# A nanobody against a helical face of a DUF3806 protein

The surface this nanobody covers is largely helical and rich in acidic residues. A central helix presents aromatic side chains next to very small ones, with loops at either end and other helices alongside. It belongs to the target, a DUF3806 domain-containing protein from Planctomycetia. All structures and effects described here are predictions from a structural model, unverified by measurement.

Target sequence: MMAKPTKLVRDDAYEEMGAAYQCILLDRLDGVLKEHGVDDPTAREEIGRGFLAAMGNFHDQGWFKAEADGARLYPLLGFSTEFLNTDTAPDAIGDVYVPSESFSFHEYAFGCADAYFSGDPAGRIETGGFAMDDDDEED

Starting nanobody (VHH, 116 residues): QLQLVESGGGLVQAGGSLRLSCTASGSANSMGWFRQGPGKEREFVAVINVKNGKTYYVDSVKGRFTISRDNAKNTLYLQMNSLKSEDTAVYYCAAYIYGRFFKRYWGKGTRVTVSS

A model of the two together, with the target as the first chain:
Amino acid sequence: MMAKPTKLVRDDAYEEMGAAYQCILLDRLDGVLKEHGVDDPTAREEIGRGFLAAMGNFHDQGWFKAEADGARLYPLLGFSTEFLNTDTAPDAIGDVYVPSESFSFHEYAFGCADAYFSGDPAGRIETGGFAMDDDDEED
Amino acid sequence: QLQLVESGGGLVQAGGSLRLSCTASGSANSMGWFRQGPGKEREFVAVINVKNGKTYYVDSVKGRFTISRDNAKNTLYLQMNSLKSEDTAVYYCAAYIYGRFFKRYWGKGTRVTVSS
Repeated sequence: MMAKPTKLVRDDAYEEMGAAYQCILLDRLDGVLKEHGVDDPTAREEIGRGFLAAMGNFHDQGWFKAEADGARLYPLLGFSTEFLNTDTAPDAIGDVYVPSESFSFHEYAFGCADAYFSGDPAGRIETGGFAMDDDDEED
Repeated sequence: QLQLVESGGGLVQAGGSLRLSCTASGSANSMGWFRQGPGKEREFVAVINVKNGKTYYVDSVKGRFTISRDNAKNTLYLQMNSLKSEDTAVYYCAAYIYGRFFKRYWGKGTRVTVSS
């Protein structure tokens, strides 16, 4: 199999990726709020919606400086089907999906939050990770 | 392709009221309103979940604007009271369809001008 050169692509498939990602952010935040004693579901919803909207605005048009006199950095959230680790050639991971012309994090945030907090299946995203040496599928 | 048609925009004096309508050509999971003021980015105003009727508003319109839906007519409304000059904008209807694919649709917009 030949490695494919890394290429940033604007593709309408990003709409689903960006929407799913926002639902994941809400799920993680909702869980952390529960863990820290924010038991009122209405309070968690208000916090989650506010956070997602604020981050959506930041992703769309925000910038920051990592150093006081440094360059302005603009977030560019890309998605890849290839995992980039220290052993991966970053110029050989193929297409990296970046926000399409039709996608706005801020504009999608409100629909995503509605899907997530209403309990709609569209707001529940399969995620994964590894649990090395997990000796119990029962645990 | 979902079609959204807004109506009800116009010129109104500050303190006045206006009701916007948006008729959708099909069902959506949630619907909402956005607006774009002169020289500004499009911003969220309100959203309603079609199934359970729950609403959410941007803070600047809470208590003044009410989003609602007529399920039989598949029509979304925005009742705007106590209008202020900063409410001047083109108002866009939005719809979200969930399922295998998440999609957002826009209307063409309807202009609201609030004179002082």

Residues are numbered sequentially along each chain, not by an antibody scheme. At the start, the binder's third hypervariable loop (CDR3) covers the central helix with Tyr96, Tyr98, Phe102 and Arg104. Its framework residues Phe34 and Phe44 meet target Phe110, while binder Ser30 and Asn49 lie against target Asp114. Each round edits the best design so far, called the reference, and is compared with it.

## CDR3 at the end of the central helix

In round 1, predicted binding by the Y98R variant falls far behind that of the reference. Binder Tyr98 hydrogen-bonds to target Asp114 and the backbone of Gly111 and Ala115, and rests against the target's Ala115, Asp120 and Ala122. Arginine might seem suited to these acidic neighbours, but the variant has no reliable modelled pose. Positive charge apparently cannot replace the fit of the ring.

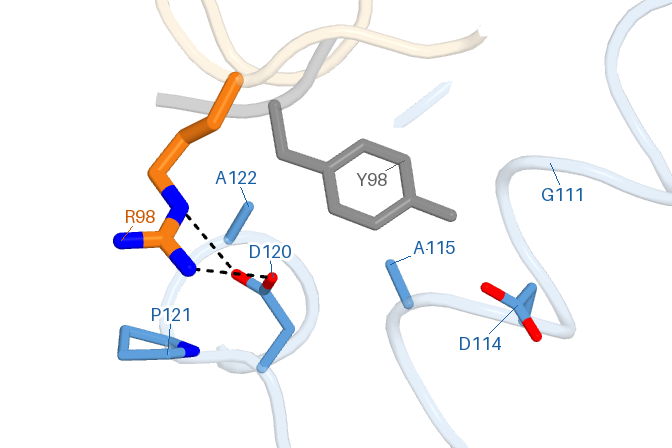
Y98R, with the old side chain in gray, the new one in orange, and target residues including Asp114, Ala115 and Asp120 in blue. Here and below, any dashes link polar atoms that lie close in one sampled model; the text goes by what most predictions agree on, which may be fewer bonds.

Y98N/F101N, in round 2, is worth a look because it greatly impairs predicted binding. Binder Asn98 touches and hydrogen-bonds to target Asp120 but loses tyrosine's contacts with the helix. Binder Asn101 meets target Glu16, as phenylalanine does. The contacts point to the shorter side chain at 98, although the pair leaves each edit's share uncertain.

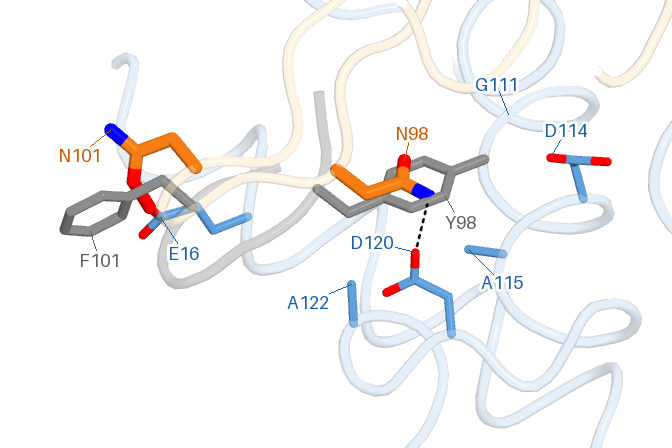
Y98N/F101N beside target Glu16, Asp114, Ala115 and Asp120.

Looking at Y98H in round 3, the computed binding verdict is strongly unfavorable. Binder His98 still lies against target Ala115, Asp120 and Ala122, and hydrogen-bonds to that aspartate, but the bonds to the helix disappear. The smaller, more polar ring probably cannot span helix and loop as tyrosine does.

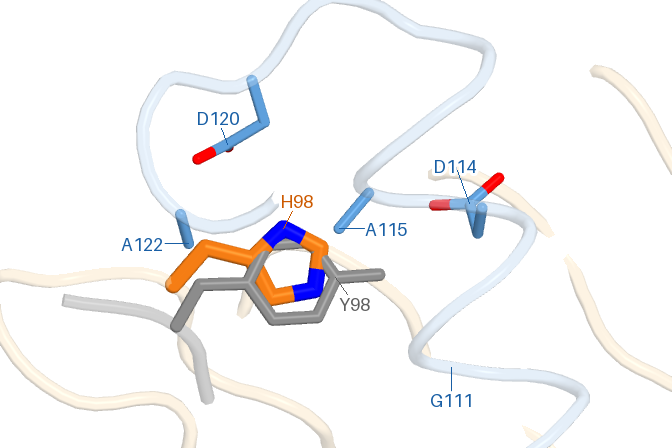
Y98H among target Gly111, Asp114, Ala115, Asp120 and Ala122.

## Around target Phe110, Asp114 and Glu16

On the matter of V47Q, in round 4, predicted binding improves. Binder Val47, at the foot of CDR2, only grazes target Arg49. Glutamine hydrogen-bonds to that arginine and to the backbone of target Phe110, against which it also settles. Its greater reach and an amide that both donates and accepts hydrogen bonds plausibly explain the gain. Among other shifts, binder Tyr56 gains a bond to target Glu45, and binder Tyr96 meets Phe110. V47Q is carried forward.

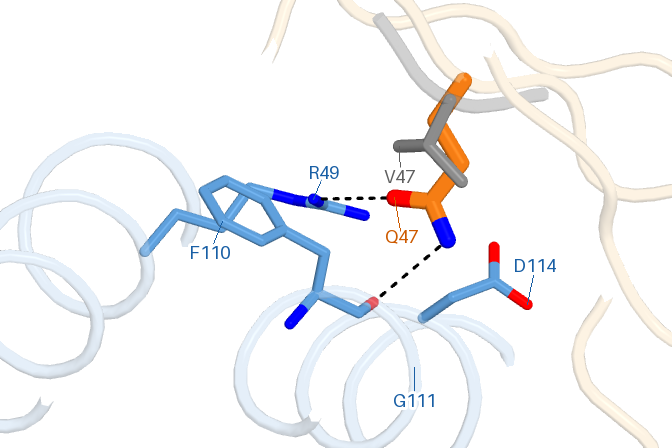
V47Q with target Arg49, Phe110, Gly111 and Asp114.

Due to S30P, in round 5, the modelled interaction is undermined. Serine and proline at this CDR1 position both touch target Asp114, but binder Tyr96 loses its packing with target Phe110, as does binder Tyr98 with Asp114. Proline's constrained backbone may disturb how the neighbouring loop sits.

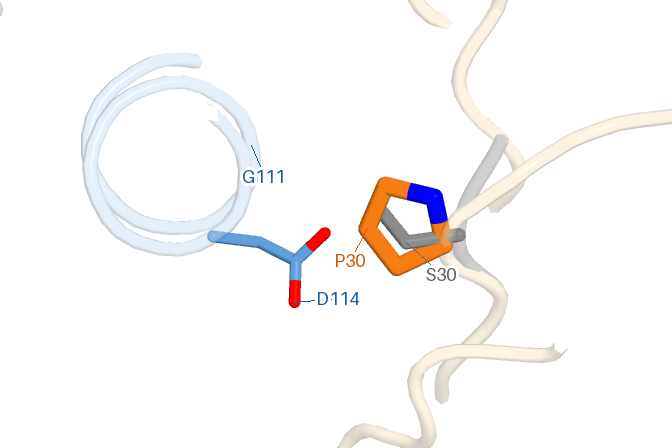
S30P next to target Gly111 and Asp114.

In round 6, predicted binding by the F101Y variant resembles that of the reference. Binder Phe101 leans on target Glu16, on a flanking helix, whereas tyrosine only brushes it. This peripheral contact seems to tolerate some loosening. The reference keeps Phe101.

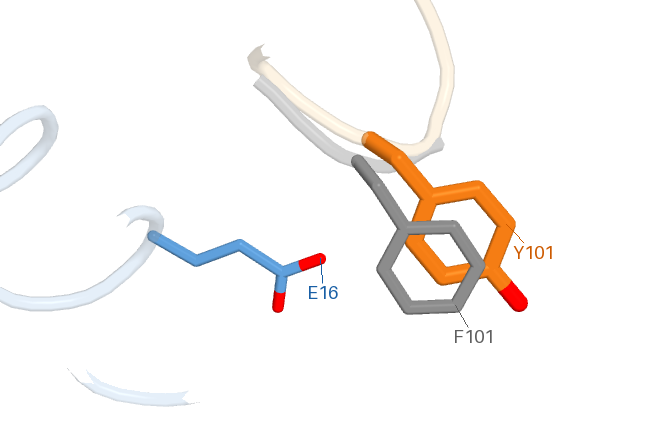
F101Y beside target Glu16.

S30Q, in round 7, merits attention because it impairs predicted binding. Binder Gln30 touches target Asp114 as serine does, but binder Gln47 and Tyr96 lose their contacts with target Phe110. The longer side chain may shift the binder on the helix without adding anything in return.

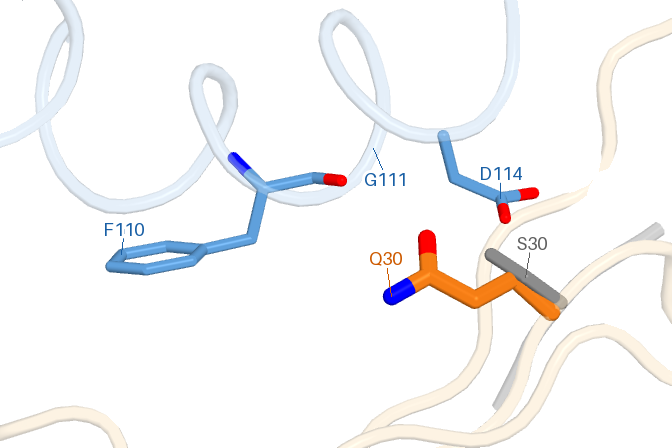
S30Q with target Phe110, Gly111 and Asp114.

For N49K/Y98Q, in round 8, the computed binding verdict is strongly unfavorable. Binder Asn49 and Tyr98 both hydrogen-bond to target Asp114 in the reference. With both replaced, the nanobody cannot be placed with confidence, so there is no evidence that lysine pairs with the aspartate, and neither edit can be assigned the loss from this round alone.

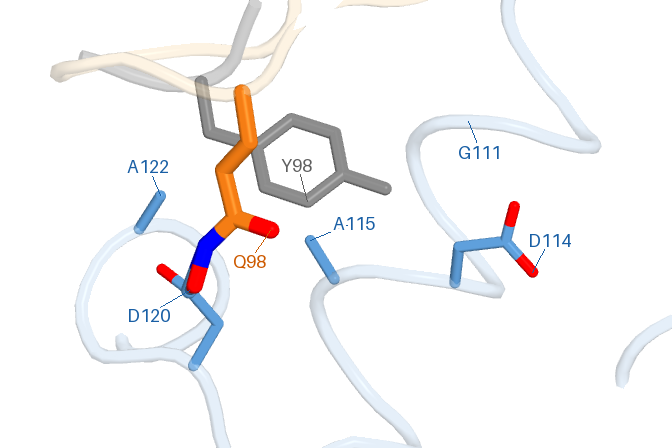
The Y98Q edit of the pair, with target Gly111, Asp114, Ala115 and Asp120.

With S30Q/N52T, in round 9, predicted binding suffers. Binder Gln30 now hydrogen-bonds to target Asp114 and the Gly111 backbone, while binder Tyr98 loses its own bond to that backbone and binder Tyr96 leaves target Phe110. Threonine at binder position 52 gives up asparagine's faint contact with target Ser118. The new bonds may simply compete with existing ones.

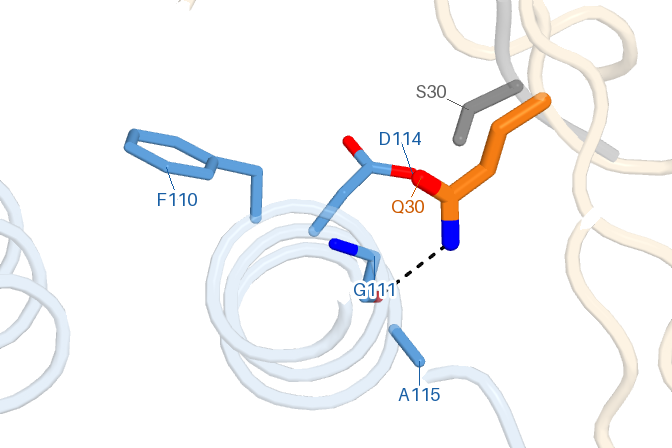
The S30Q edit of the pair, with target Phe110, Gly111, Asp114 and Ala115.

## The helix from target Glu107 to Gly111

Due to Q47K/R104K, in round 10, the modelled interaction is severely undermined, and no dependable pose emerges. In the reference, binder Arg104 forms a salt bridge with target Glu107, bonds to the target's Ser102 backbone and lies against its Tyr108. Lysine keeps the charge but lacks the flat, branched guanidinium group. At binder position 47, it would also bring positive charge near target Arg49. Either change could contribute.

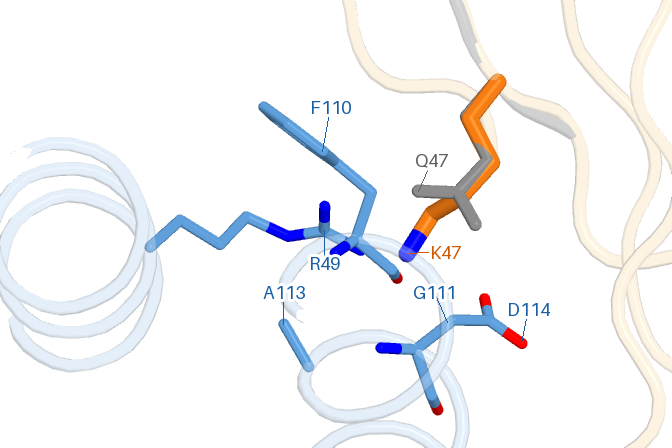
Q47K, with the variant laid onto the earlier design's pose, near target Arg49, Phe110 and Asp114.

In round 11, predicted binding by the Q47V/Y96W variant trails that of the reference. Binder Trp96 reproduces tyrosine's bond to the target Glu107 backbone and its packing with target Phe110 and Gly111. Restoring binder Val47 removes the bonds to target Arg49 and Phe110, and binder Glu41 and Tyr56 also lose hydrogen bonds. Round 4 makes the reversion a likely cause, while tryptophan's own effect remains unresolved.

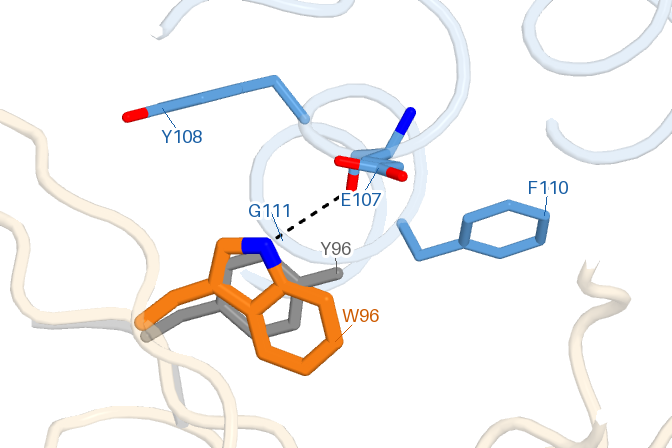
Y96W against target Glu107, Tyr108, Phe110 and Gly111.

S30H/R104W, in round 12, is of interest because it sharply impairs predicted binding. The variant has no trustworthy placement from which to read new contacts. Tryptophan cannot reproduce the salt bridge between binder Arg104 and target Glu107, and histidine adds bulk where binder Ser30 meets target Asp114. Both are plausible costs.

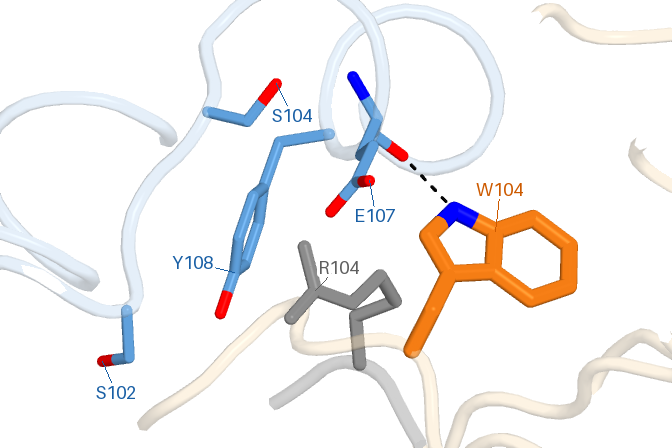
R104W with target Ser102, Ser104, Glu107 and Tyr108.

## Both flanks of the central helix and the following loop

Looking at Y98Q alone, in round 13, the computed binding verdict is strongly unfavorable. Binder Gln98 bonds to target Asp120 and touches Ala122 in the same loop, but abandons the helix. Binder Arg104 also loses its bond to target Ser102. As with asparagine and histidine, a polar link to the loop appears to be poor compensation for a large ring.

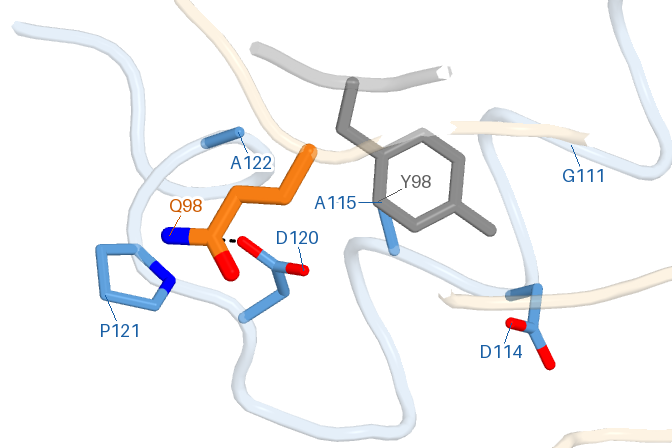
Y98Q among target Asp114, Ala115, Asp120 and Ala122.

As for Q47V/I97V, in round 14, predicted binding suffers. Neither isoleucine nor valine at binder position 97 makes lasting contact with the target. Binder Val47 again forfeits glutamine's bonds to target Arg49 and Phe110, and binder Tyr56 separates from target Glu45. This fits a preference for Gln47, though an indirect effect of I97V is possible.

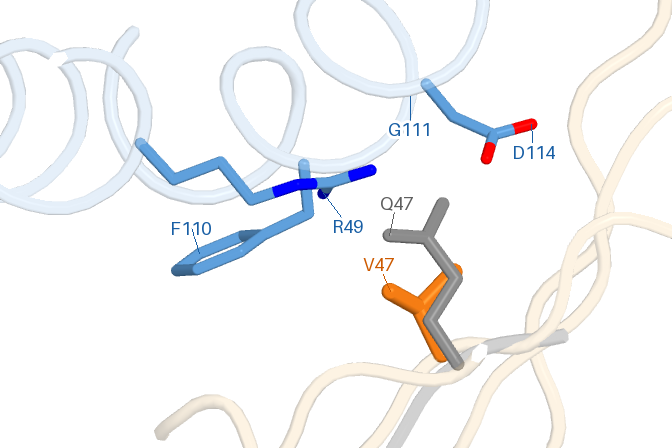
Q47V beside target Arg49, Phe110, Gly111 and Asp114.

Under N49H, in round 15, the modelled interaction is essentially undisturbed. Histidine at this CDR2 position touches and hydrogen-bonds to target Asp114 just as asparagine does, suggesting that either compact donor can serve the carboxylate. The reference retains Asn49.

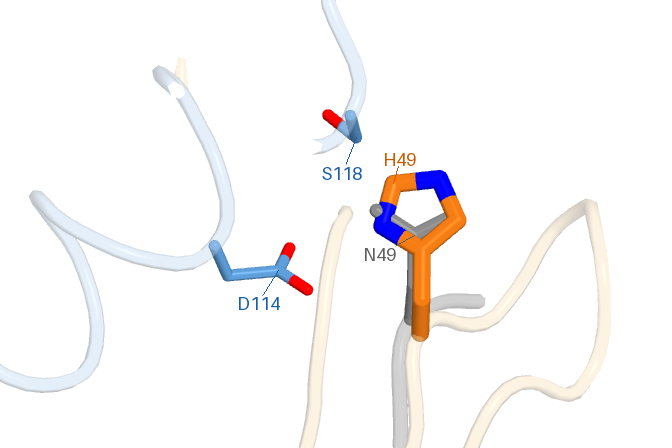
N49H with target Asp114 and Ser118.

In round 16, predicted binding by the Y98P variant lags far behind that of the reference, and its pose is unresolved. Proline offers neither the broad ring nor the hydroxyl with which binder Tyr98 engages the target helix, and it may also distort CDR3.

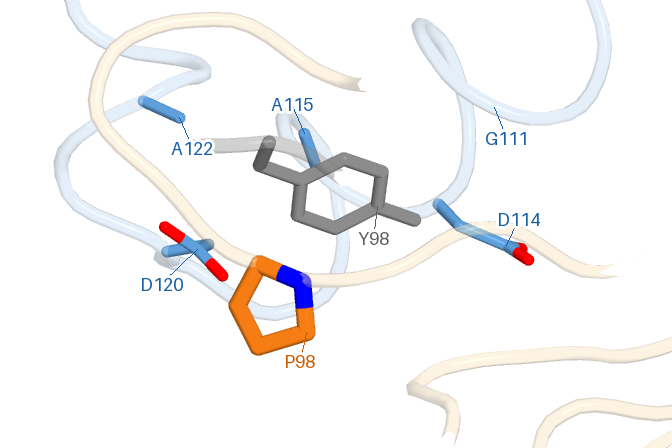
Y98P near target Gly111, Asp114, Ala115 and Asp120.

Y98W/F102L, in round 17, is worth a look because it improves predicted binding. Binder Trp98 rests against target Asp114, Ala115 and Ala122 and bonds to the backbone of target Asp120. Tyrosine's bonds to the helix are gone, which suggests that broad aromatic coverage matters more than those particular bonds. Binder Leu102 keeps phenylalanine's partners, target Ala19, Tyr108, Gly111 and Cys112, a largely nonpolar patch suited to either residue. Binder Ser30 also gains a bond to target Asp114. Neither edit is tested alone, so the gain belongs to the pair, and both are carried forward.

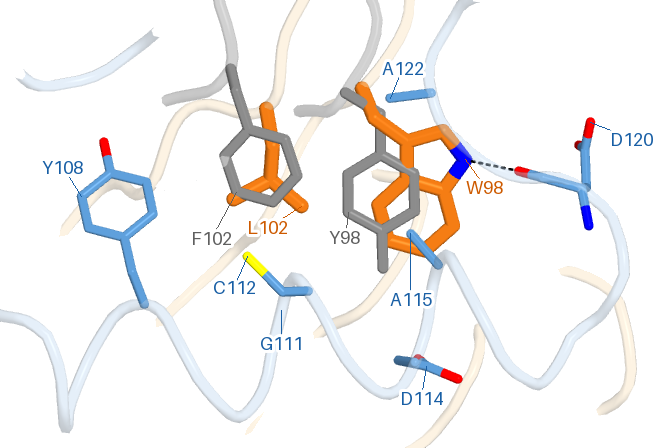
Y98W/F102L with target Tyr108, Cys112, Asp114, Ala115, Asp120 and Ala122.

For Q47L/L102E, in round 18, the computed binding verdict is strongly unfavorable. Binder Leu47 touches target Asp114 but cannot make glutamine's bonds to target Arg49 and Phe110. Binder Glu102 bonds to the backbone of target Cys112, yet loses target Ala19 and places a carboxylate in nonpolar surroundings. The chemistry appears mismatched at both sites, and their separate costs are unknown.

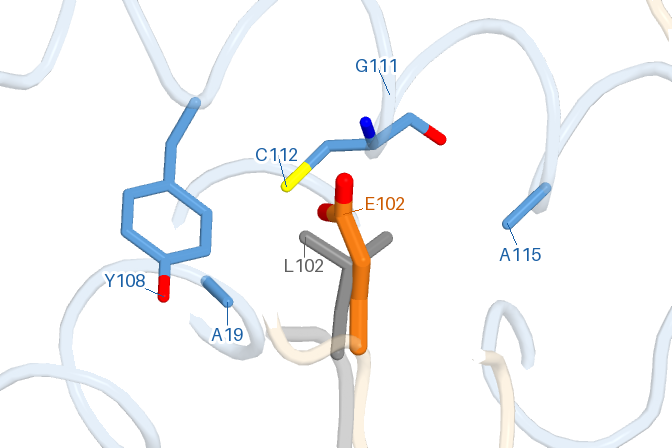
L102E among target Ala19, Tyr108, Gly111, Cys112 and Ala115.

## The interface as a whole

The best design is the round 17 variant, which carries V47Q/Y98W/F102L. It is predicted to bind better than the starting nanobody, with moderate confidence in the modelled interface.

Final sequence: QLQLVESGGGLVQAGGSLRLSCTASGSANSMGWFRQGPGKEREFVAQINVKNGKTYYVDSVKGRFTISRDNAKNTLYLQMNSLKSEDTAVYYCAAYIWGRFLKRYWGKGTRVTVSS

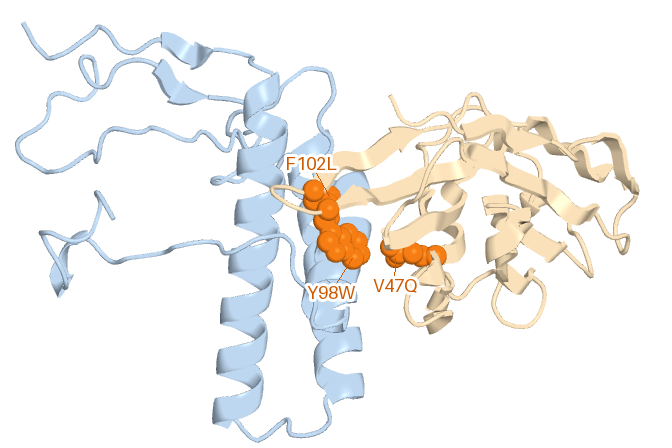
The final complex, with the target in pale blue, the binder in pale orange and the V47Q/Y98W/F102L side chains as orange spheres.

The predictions favor a large aromatic residue at binder position 98, spanning the end of the central helix and the next loop, and a hydrophobic residue at 102, against target Ala19, Tyr108 and Cys112. Tryptophan with leucine is the best combination tried. At binder position 47 they favor glutamine, whose neutral amide links target Arg49 to the Phe110 backbone.

Around these, the favored binder keeps a small serine at 30 and a compact donor, asparagine or histidine, at 49, both facing target Asp114. It also keeps an aromatic residue at 96 and Arg104 opposite target Glu107, although these positions are edited only in pairs. Binder position 101 accepts phenylalanine or tyrosine.

The predictions disfavor smaller polar residues, arginine or proline at binder position 98, proline or glutamine at 30, and valine at 47. Paired edits also caution against lysine or leucine at 47, an acid at 102 and replacing Arg104. Despite its acidity, this surface appears to reward close packing and well-placed hydrogen bonds more than added positive charge.